Biochemist: The target is a PARP catalytic domain-containing protein from Percomorphaceae, possibly just one domain of it: MNQLYWAEDPFCLPDGVFQLGASDPVWGINYVMYHGTTWQNAQAILRTGFRPSADGMLGPGVYLSRDLNKASRYPIDCPESHRVVIKVVVNVGKVIAINYQGHPLQKSWHYWGYDTAWVPPNCGMVESGLEEDCVWDPRRIQILGTIHPRPVYPYYYNYPYGMYM

The starting design is an 86-residue minibinder: SAEWERLKGELLAFFREHVDRAEFRRELEEIKGKDDPAQELFTTFGRYAAKHLDGSTRARYARFFNERVAQSPSMKDFLDEIIALA

Predicted complex (target, then binder):
Amino acid sequence: MNQLYWAEDPFCLPDGVFQLGASDPVWGINYVMYHGTTWQNAQAILRTGFRPSADGMLGPGVYLSRDLNKASRYPIDCPESHRVVIKVVVNVGKVIAINYQGHPLQKSWHYWGYDTAWVPPNCGMVESGLEEDCVWDPRRIQILGTIHPRPVYPYYYNYPYGMYM
Amino acid sequence: SAEWERLKGELLAFFREHVDRAEFRRELEEIKGKDDPAQELFTTFGRYAAKHLDGSTRARYARFFNERVAQSPSMKDFLDEIIALA
């Protein structure tokens, strides 16, 4: 009954900041990205900044998603009502695509001069087909704010009124 | 291809110049025993490259990696060649 949804209010991007879809990032550009986490972790991040994960599919770093709905799926083991999405701007620097499991640079890309690594959608690395981005240095990440889940109220028994709302 | 042979030569020259020979040989023998020797080699090589090469040089080498190494059936031969140099 009380389904949740994720939306952000209308927002103008700051000058020089772009929305990134499934396309390859342009090196050195600032992009909007999202980080799904728990309430508790979000408070720590807002207070002291991101701390890199110790490991992950792309090795250590800060893991980010390119859209809100993908970010809202994490952490998987956290009930959706207890999730928070942190909206950020990332200067991606030099970017490498890691597009298959076992890629030689999969966990060492930062040693080789890359600032961001990403898994393209539908390349066979993530079962869901979703993209994933990993940023080595948290200093490239600027927090813009938080997004919280919103309740959905069914609207199906006020026919004339419901049709026009 | 000619680009791959040149990259291989540059990597071998890098190892000869910058890595203690006994330590390098020991690390390479451990790498040969791993499940993914290519990933282990480029993690080890990356640590040394980060210490000694500038970022543009590292990115140039990594671009050639992204294009070549994952598909080469010769990684075992490459590792054997590097070990033989040690």
């Amino acid at each position: 009954m009380n389904q949740l949804y994720w939306a952000e209010d209308p927002f103008c991007l700051p000058d020089g900041v772009f929305q990134l879809g499934a396309s390859d990032p342009v090196w050195g550009i600032n992009y909007v990205m999202y980080h799904g986490t728990t309430w508790q972790n979000a408070q720590a991040i807002l207070r002291t900044g991101f701390r890199p994960s110790a490991d992950g599919m792309l090795g250590p770093g800060v893991y980010l998603s390119r859209d809100l709905n993908k970010a809202s799926r994490y952490p998987i083991d956290c009930p959706e009502s207890h999730r928070v999405v942190i909206k950020v701007v990332v200067n991606v620097g030099k970017v490498i695509a890691i597009n298959y499991q076992g890629h030689p640079l999969q966990k060492s890309w930062h040693y080789w001069g890359y600032d961001t690594a990403w898994v393209p959608p539908n390349c066979g690395m993530v079962e869901s087909g979703l993209e994933e981005d990993c940023v080595w240095d948290p200093r490239r990440i600027q927090i813009l704010g938080t997004i919280h889940p919103r309740p959905v109220y069914p609207y199906y028994y006020n026919y004339p009124y419901g049709m026009y709302m | 291809s000619a680009e791959w042979e040149r990259l291989k030569g540059e990597l071998l020259a890098f190892f000869r110049e910058h890595v203690d020979r006994a330590e390098f040989r020991r690390e390479l023998e451990e790498i040969k025993g791993k499940d993914d020797p290519a990933q282990e080699l480029f993690t080890t090589f990356g640590r040394y490259a980060a210490k000694h090469l500038d970022g543009s040089t590292r990115a140039r080498y990594a671009r050639f990696f992204n294009e070549r190494v994952a598909q080469s059936p010769s990684m075992k031969d490459f590792l054997d060649e590097i070990i033989a140099l040690a």

How does it sit?

Structural biologist: Every structure and binding outcome here comes from computation rather than experiment. Binder helices 3 and 4 surround the target's W112, on a short helix, with F42, F45, A49, R58, Y61, A62 and F65. Binder R47 and A50 lie against the neighbouring Y111, while Q39, N66 and V69 meet the target loop around H103 and P104.

Biochemist: What do the binder replacements Q39R, A59L and Y61F do in the first step?

Structural biologist: The modelled interface deteriorates, and the variant has no reliable placement. Q39 hydrogen-bonds to the target's Q106 and H103 backbone, an arrangement the longer, charged arginine may not reproduce. A59 and Y61 both contact target W112, however, so the cause is unresolved.

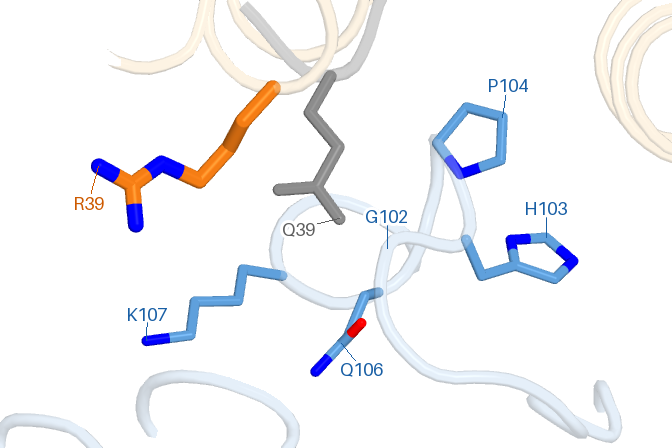
Q39R near target G102, H103, P104 and Q106, with the old side chain gray, the new one orange and target residues blue. Here and below, any dashes link polar atoms that lie close in one sampled model; the discussion ignores those that don't recur across predictions.

Biochemist: Back on the starting design, what about F45G and R63Y?

Structural biologist: The modelled interface deteriorates sharply. Glycine removes a ring that rests on target W112 and may also loosen helix 3. R63 only grazes target W27 and Y114, and where the tyrosine would sit is uncertain.

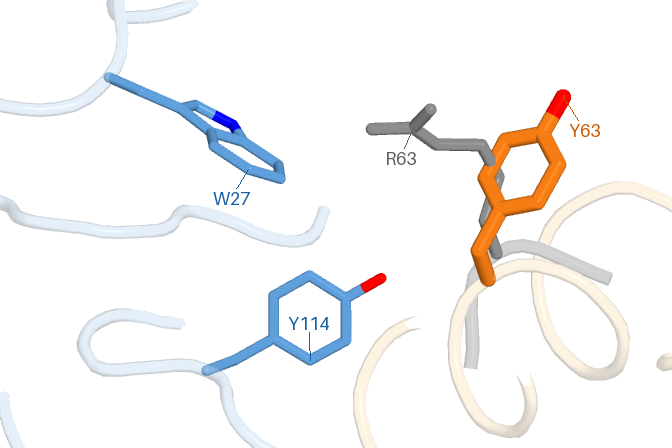
R63Y beside target W27 and Y114.

Biochemist: And R47L, R58Q and A62F?

Structural biologist: They bring a large deterioration, with no dependable pose. Both arginines contact target Y111, R58 through a hydrogen bond to its backbone that the shorter glutamine may not reach. Phenylalanine could also crowd target W112 where A62 fits.

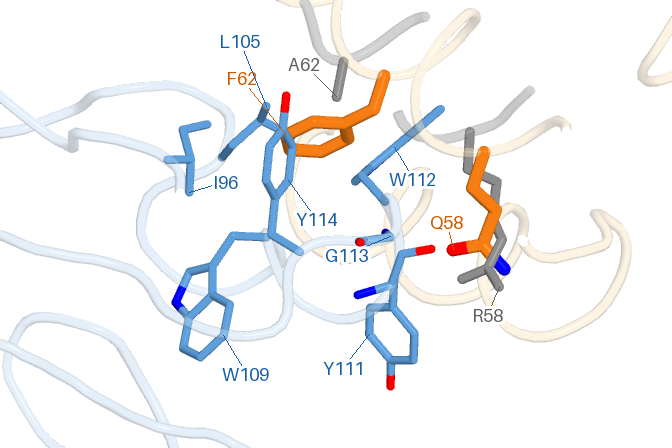
A62F and R58Q laid onto the earlier pose, near target L105, Y111 and W112.

Biochemist: How do F45N, R47A and F65R fare?

Structural biologist: Here too the modelled interface deteriorates greatly. Two rings against target W112 become polar or charged side chains, probably poor partners for its broad indole, and alanine gives up most of the side chain lying on target Y111.

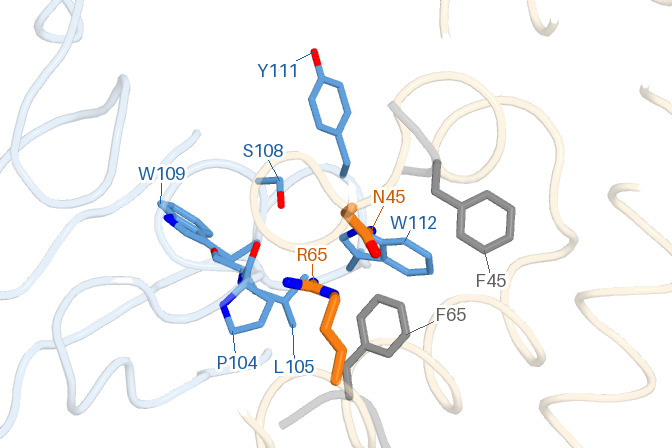
F45N and F65R on the earlier pose, with target P104, L105, Y111 and W112.

Biochemist: What happens with L11S, Q39R and R58E?

Structural biologist: A steep deterioration follows. Q39 and R58 hydrogen-bond to the target backbone at H103 and Y111 respectively, and glutamate cannot donate a hydrogen bond as arginine does. L11, in helix 1, has no consistent target contact, so any effect of serine may be on folding.

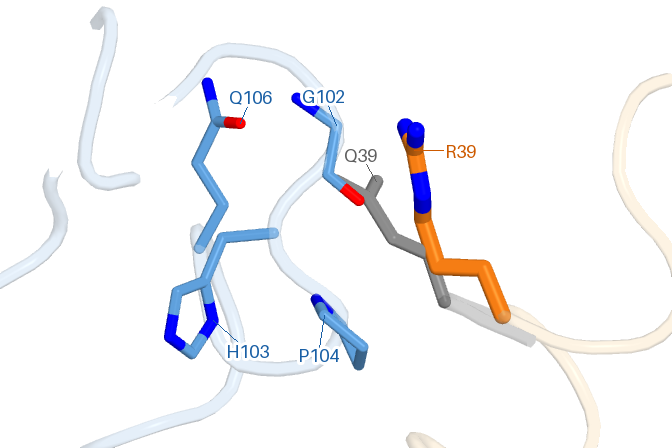
Q39R overlaid on the earlier pose beside target G102, H103, P104 and Q106.

Biochemist: What about R58M with F65T?

Structural biologist: The modelled interface deteriorates markedly. Methionine keeps a long side chain but lacks arginine's donor for the target's Y111 backbone, while the small threonine probably covers less of target W112 than phenylalanine does.

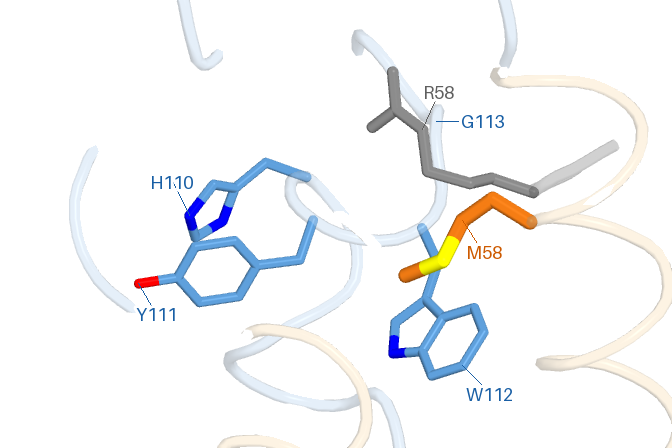
R58M on the earlier pose, near target H110, Y111, W112 and G113.

Biochemist: And G46M with A49Y?

Structural biologist: The deterioration is severe, and no clear binding pose emerges. G46 just brushes target Y111 and W112, and A49 sits against W112. Large side chains on this face of helix 3 may leave those rings too little room.

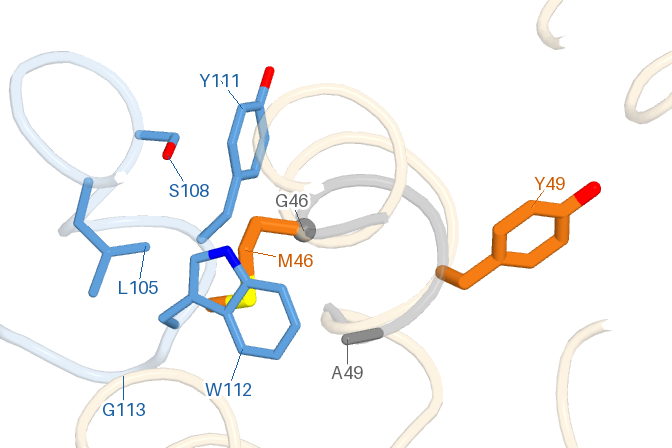
G46M and A49Y laid onto the earlier pose, around target Y111 and W112.

Biochemist: What comes of T43F, A50L and R58N?

Structural biologist: The modelled interface deteriorates substantially. T43 lightly touches target S108 and Y111, and A50 rests on Y111, so added bulk could obstruct that tyrosine. Asparagine may also be too short to reach its backbone as R58 does. The start remains the best design so far.

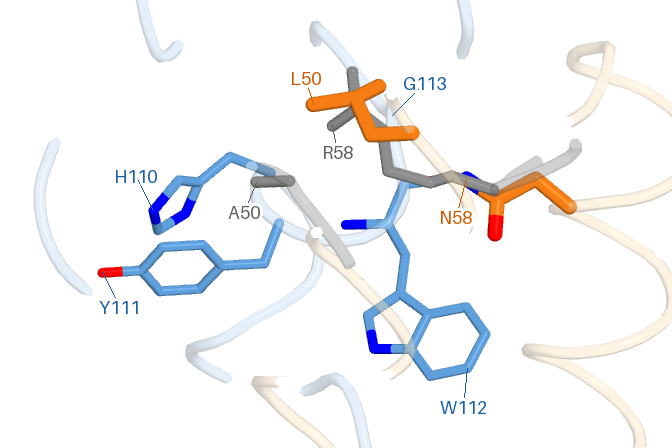
R58N and A50L with target H110, Y111, W112 and G113.

Biochemist: How about R47K and A59I?

Structural biologist: The modelled interface improves greatly, and both are carried forward. K47 lies against target Y111 just as arginine did. I59 keeps alanine's backbone-to-backbone hydrogen bond with target W112 and adds packing against K94, G113 and Y114. The branched hydrophobic side chain plausibly covers surface that alanine cannot reach, although neither replacement is tested alone.

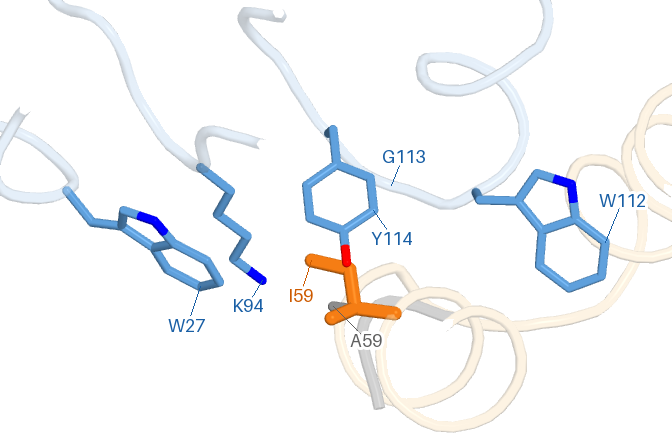
A59I among target W27, K94, W112, G113 and Y114.

Biochemist: On that design, what do A38Q, F42W and R58L do?

Structural biologist: The modelled interface deteriorates heavily, and the binder shifts. Q38 loses alanine's contact with target P104. W42 lies against target Y111 and W112, giving up P104, L105 and the backbone hydrogen bond to W112. L58 touches target W112 and Y114 but makes no bond to the Y111 backbone.

Binder Q39 also leaves target G102, H103 and P104 for Y111, and the A50 backbone gains a hydrogen bond to target K94. These new contacts apparently cannot make up for the lost hold on the loop.

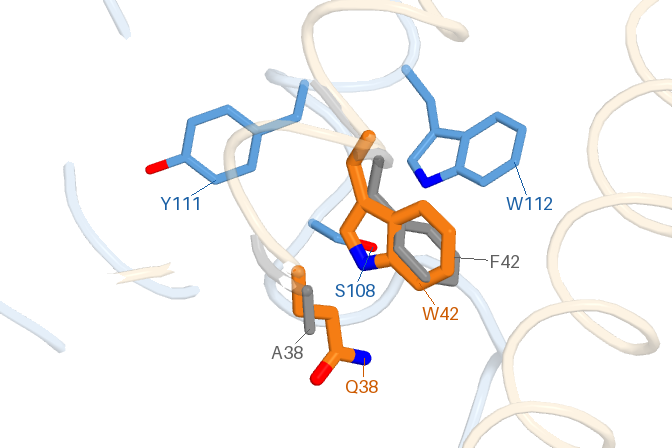
F42W and A38Q, with the old binder laid onto the new pose, near target S108, Y111 and W112.

Biochemist: What about A49G, A50M and A62M?

Structural biologist: A major deterioration results, leaving the pose uncertain. A49 and A62 touch target W112, A62 also meets L105, and A50 meets Y111. Methionines may overfill these close contacts, while glycine removes a methyl group and tends to destabilize helices.

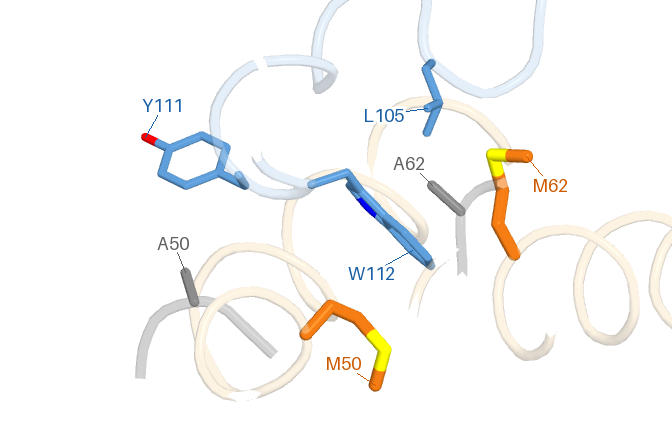
A62M and A50M beside target L105, Y111 and W112.

Biochemist: And A38S with R63M?

Structural biologist: The modelled interface deteriorates by a wide margin. Serine puts a hydroxyl where alanine meets the nonpolar ring of target P104, and methionine removes a charge that only skims target W27 and Y114. Such modest contacts do not readily explain so large a loss.

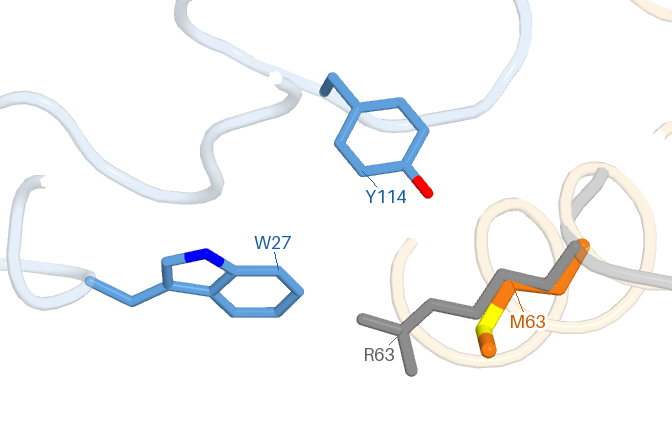
R63M on the earlier pose, next to target W27 and Y114.

Biochemist: How does the step with G46N, I59L and R63A turn out?

Structural biologist: It ends in a large deterioration. Leucine branches differently from isoleucine and may fit target K94, G113 and Y114 less well. Asparagine could crowd target Y111 and W112, and alanine trims a marginal contact. Without a trustworthy pose, these remain guesses.

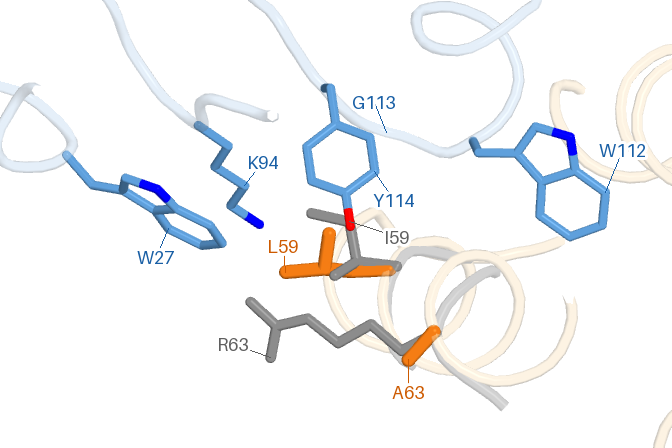
I59L and R63A overlaid on the earlier pose, with target W27, K94, G113 and Y114.

Biochemist: What do R58Q and F65Q give?

Structural biologist: The modelled interface deteriorates strongly. Both original residues flank target W112, and R58 also touches Y111 and bonds to its backbone. Glutamine probably supplies neither arginine's reach nor phenylalanine's nonpolar face.

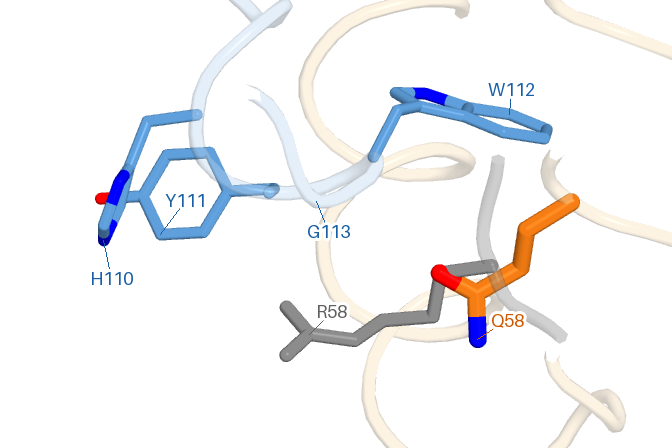
R58Q near target H110, Y111, W112 and G113.

Biochemist: And G46I, R63M and F65V?

Structural biologist: Again the deterioration is large. Isoleucine adds bulk close to target Y111 and W112, valine removes a ring from W112, and methionine alters the light contact with target W27 and Y114. Crowding and lost packing could both contribute.

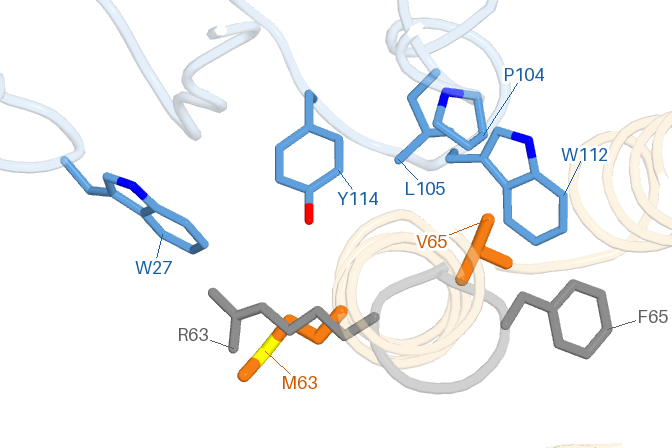
R63M and F65V on the earlier pose, with target W27, P104, W112 and Y114.

Biochemist: What happens with L12R, S56D and N66M?

Structural biologist: The modelled interface improves, and all three join the best design so far. S56 scarcely reaches target K94, whereas the negatively charged D56 forms a salt bridge with that strand residue. N66 only grazes target H103 and P104 in the preceding design, but the longer, nonpolar M66 settles against both rings. Either gain could explain the result. Position 12, in helix 1, has no steady target contact before or after.

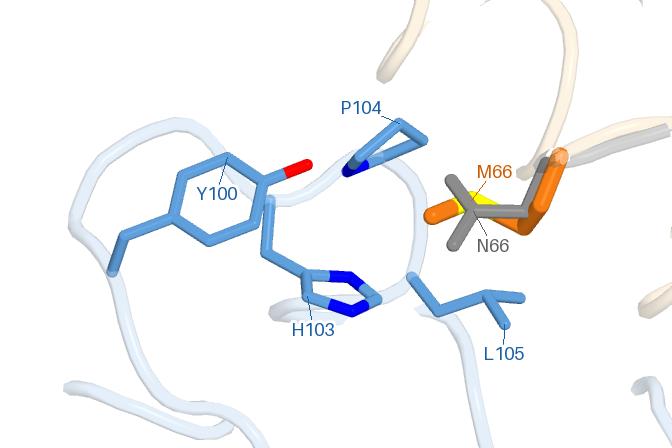
N66M beside target Y100, H103, P104 and L105.

Biochemist: From there, what about F45K and F65I?

Structural biologist: The modelled interface deteriorates sharply, and the binder cannot be placed with confidence. Both phenylalanines rest on target W112. Lysine brings charge into that hydrophobic cluster, and isoleucine, though nonpolar, may not substitute for a flat ring.

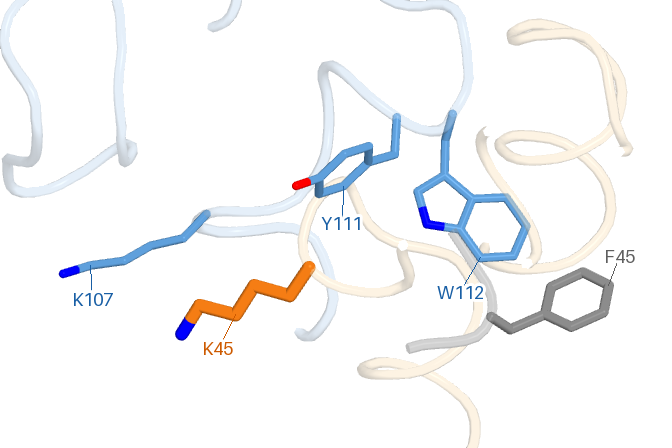
F45K laid onto the earlier pose, near target K107, Y111 and W112.

Biochemist: Which design comes out best overall?

Structural biologist: The one carrying L12R, R47K, S56D, A59I and N66M. Its interface is confidently modelled and greatly improved over the start.

Its sequence is: SAEWERLKGELRAFFREHVDRAEFRRELEEIKGKDDPAQELFTTFGKYAAKHLDGDTRIRYARFFMERVAQSPSMKDFLDEIIALA

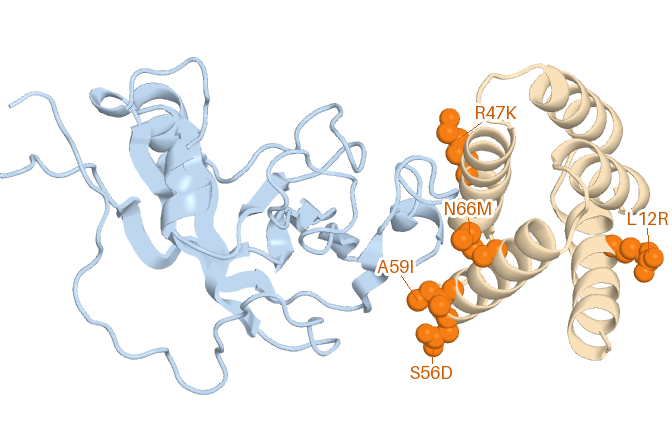
The whole final complex, with the target pale blue, the binder pale orange and side chains that differ from the start as orange spheres.

Biochemist: So what does this target want from a binder?

Structural biologist: The predictions favor enclosing target W112 with aromatic residues at binder positions 42, 45, 61 and 65, while keeping 46, 49, 50 and 62 small. Target Y111 is served by the binder's R58, which bonds to its backbone, and by lysine or arginine at 47. Along the target's H103 and P104 loop, the favored binder residues are a small A38, a hydrogen-bonding Q39, and nonpolar F42 and M66. Near target K94, they are an acidic D56 and a branched, hydrophobic I59.

The predictions disfavor combinations that strip rings from around target W112, enlarge the small binder residues beside it, or replace Q39 or R58. Because the replacements all come in groups, each preference at a single position remains an inference.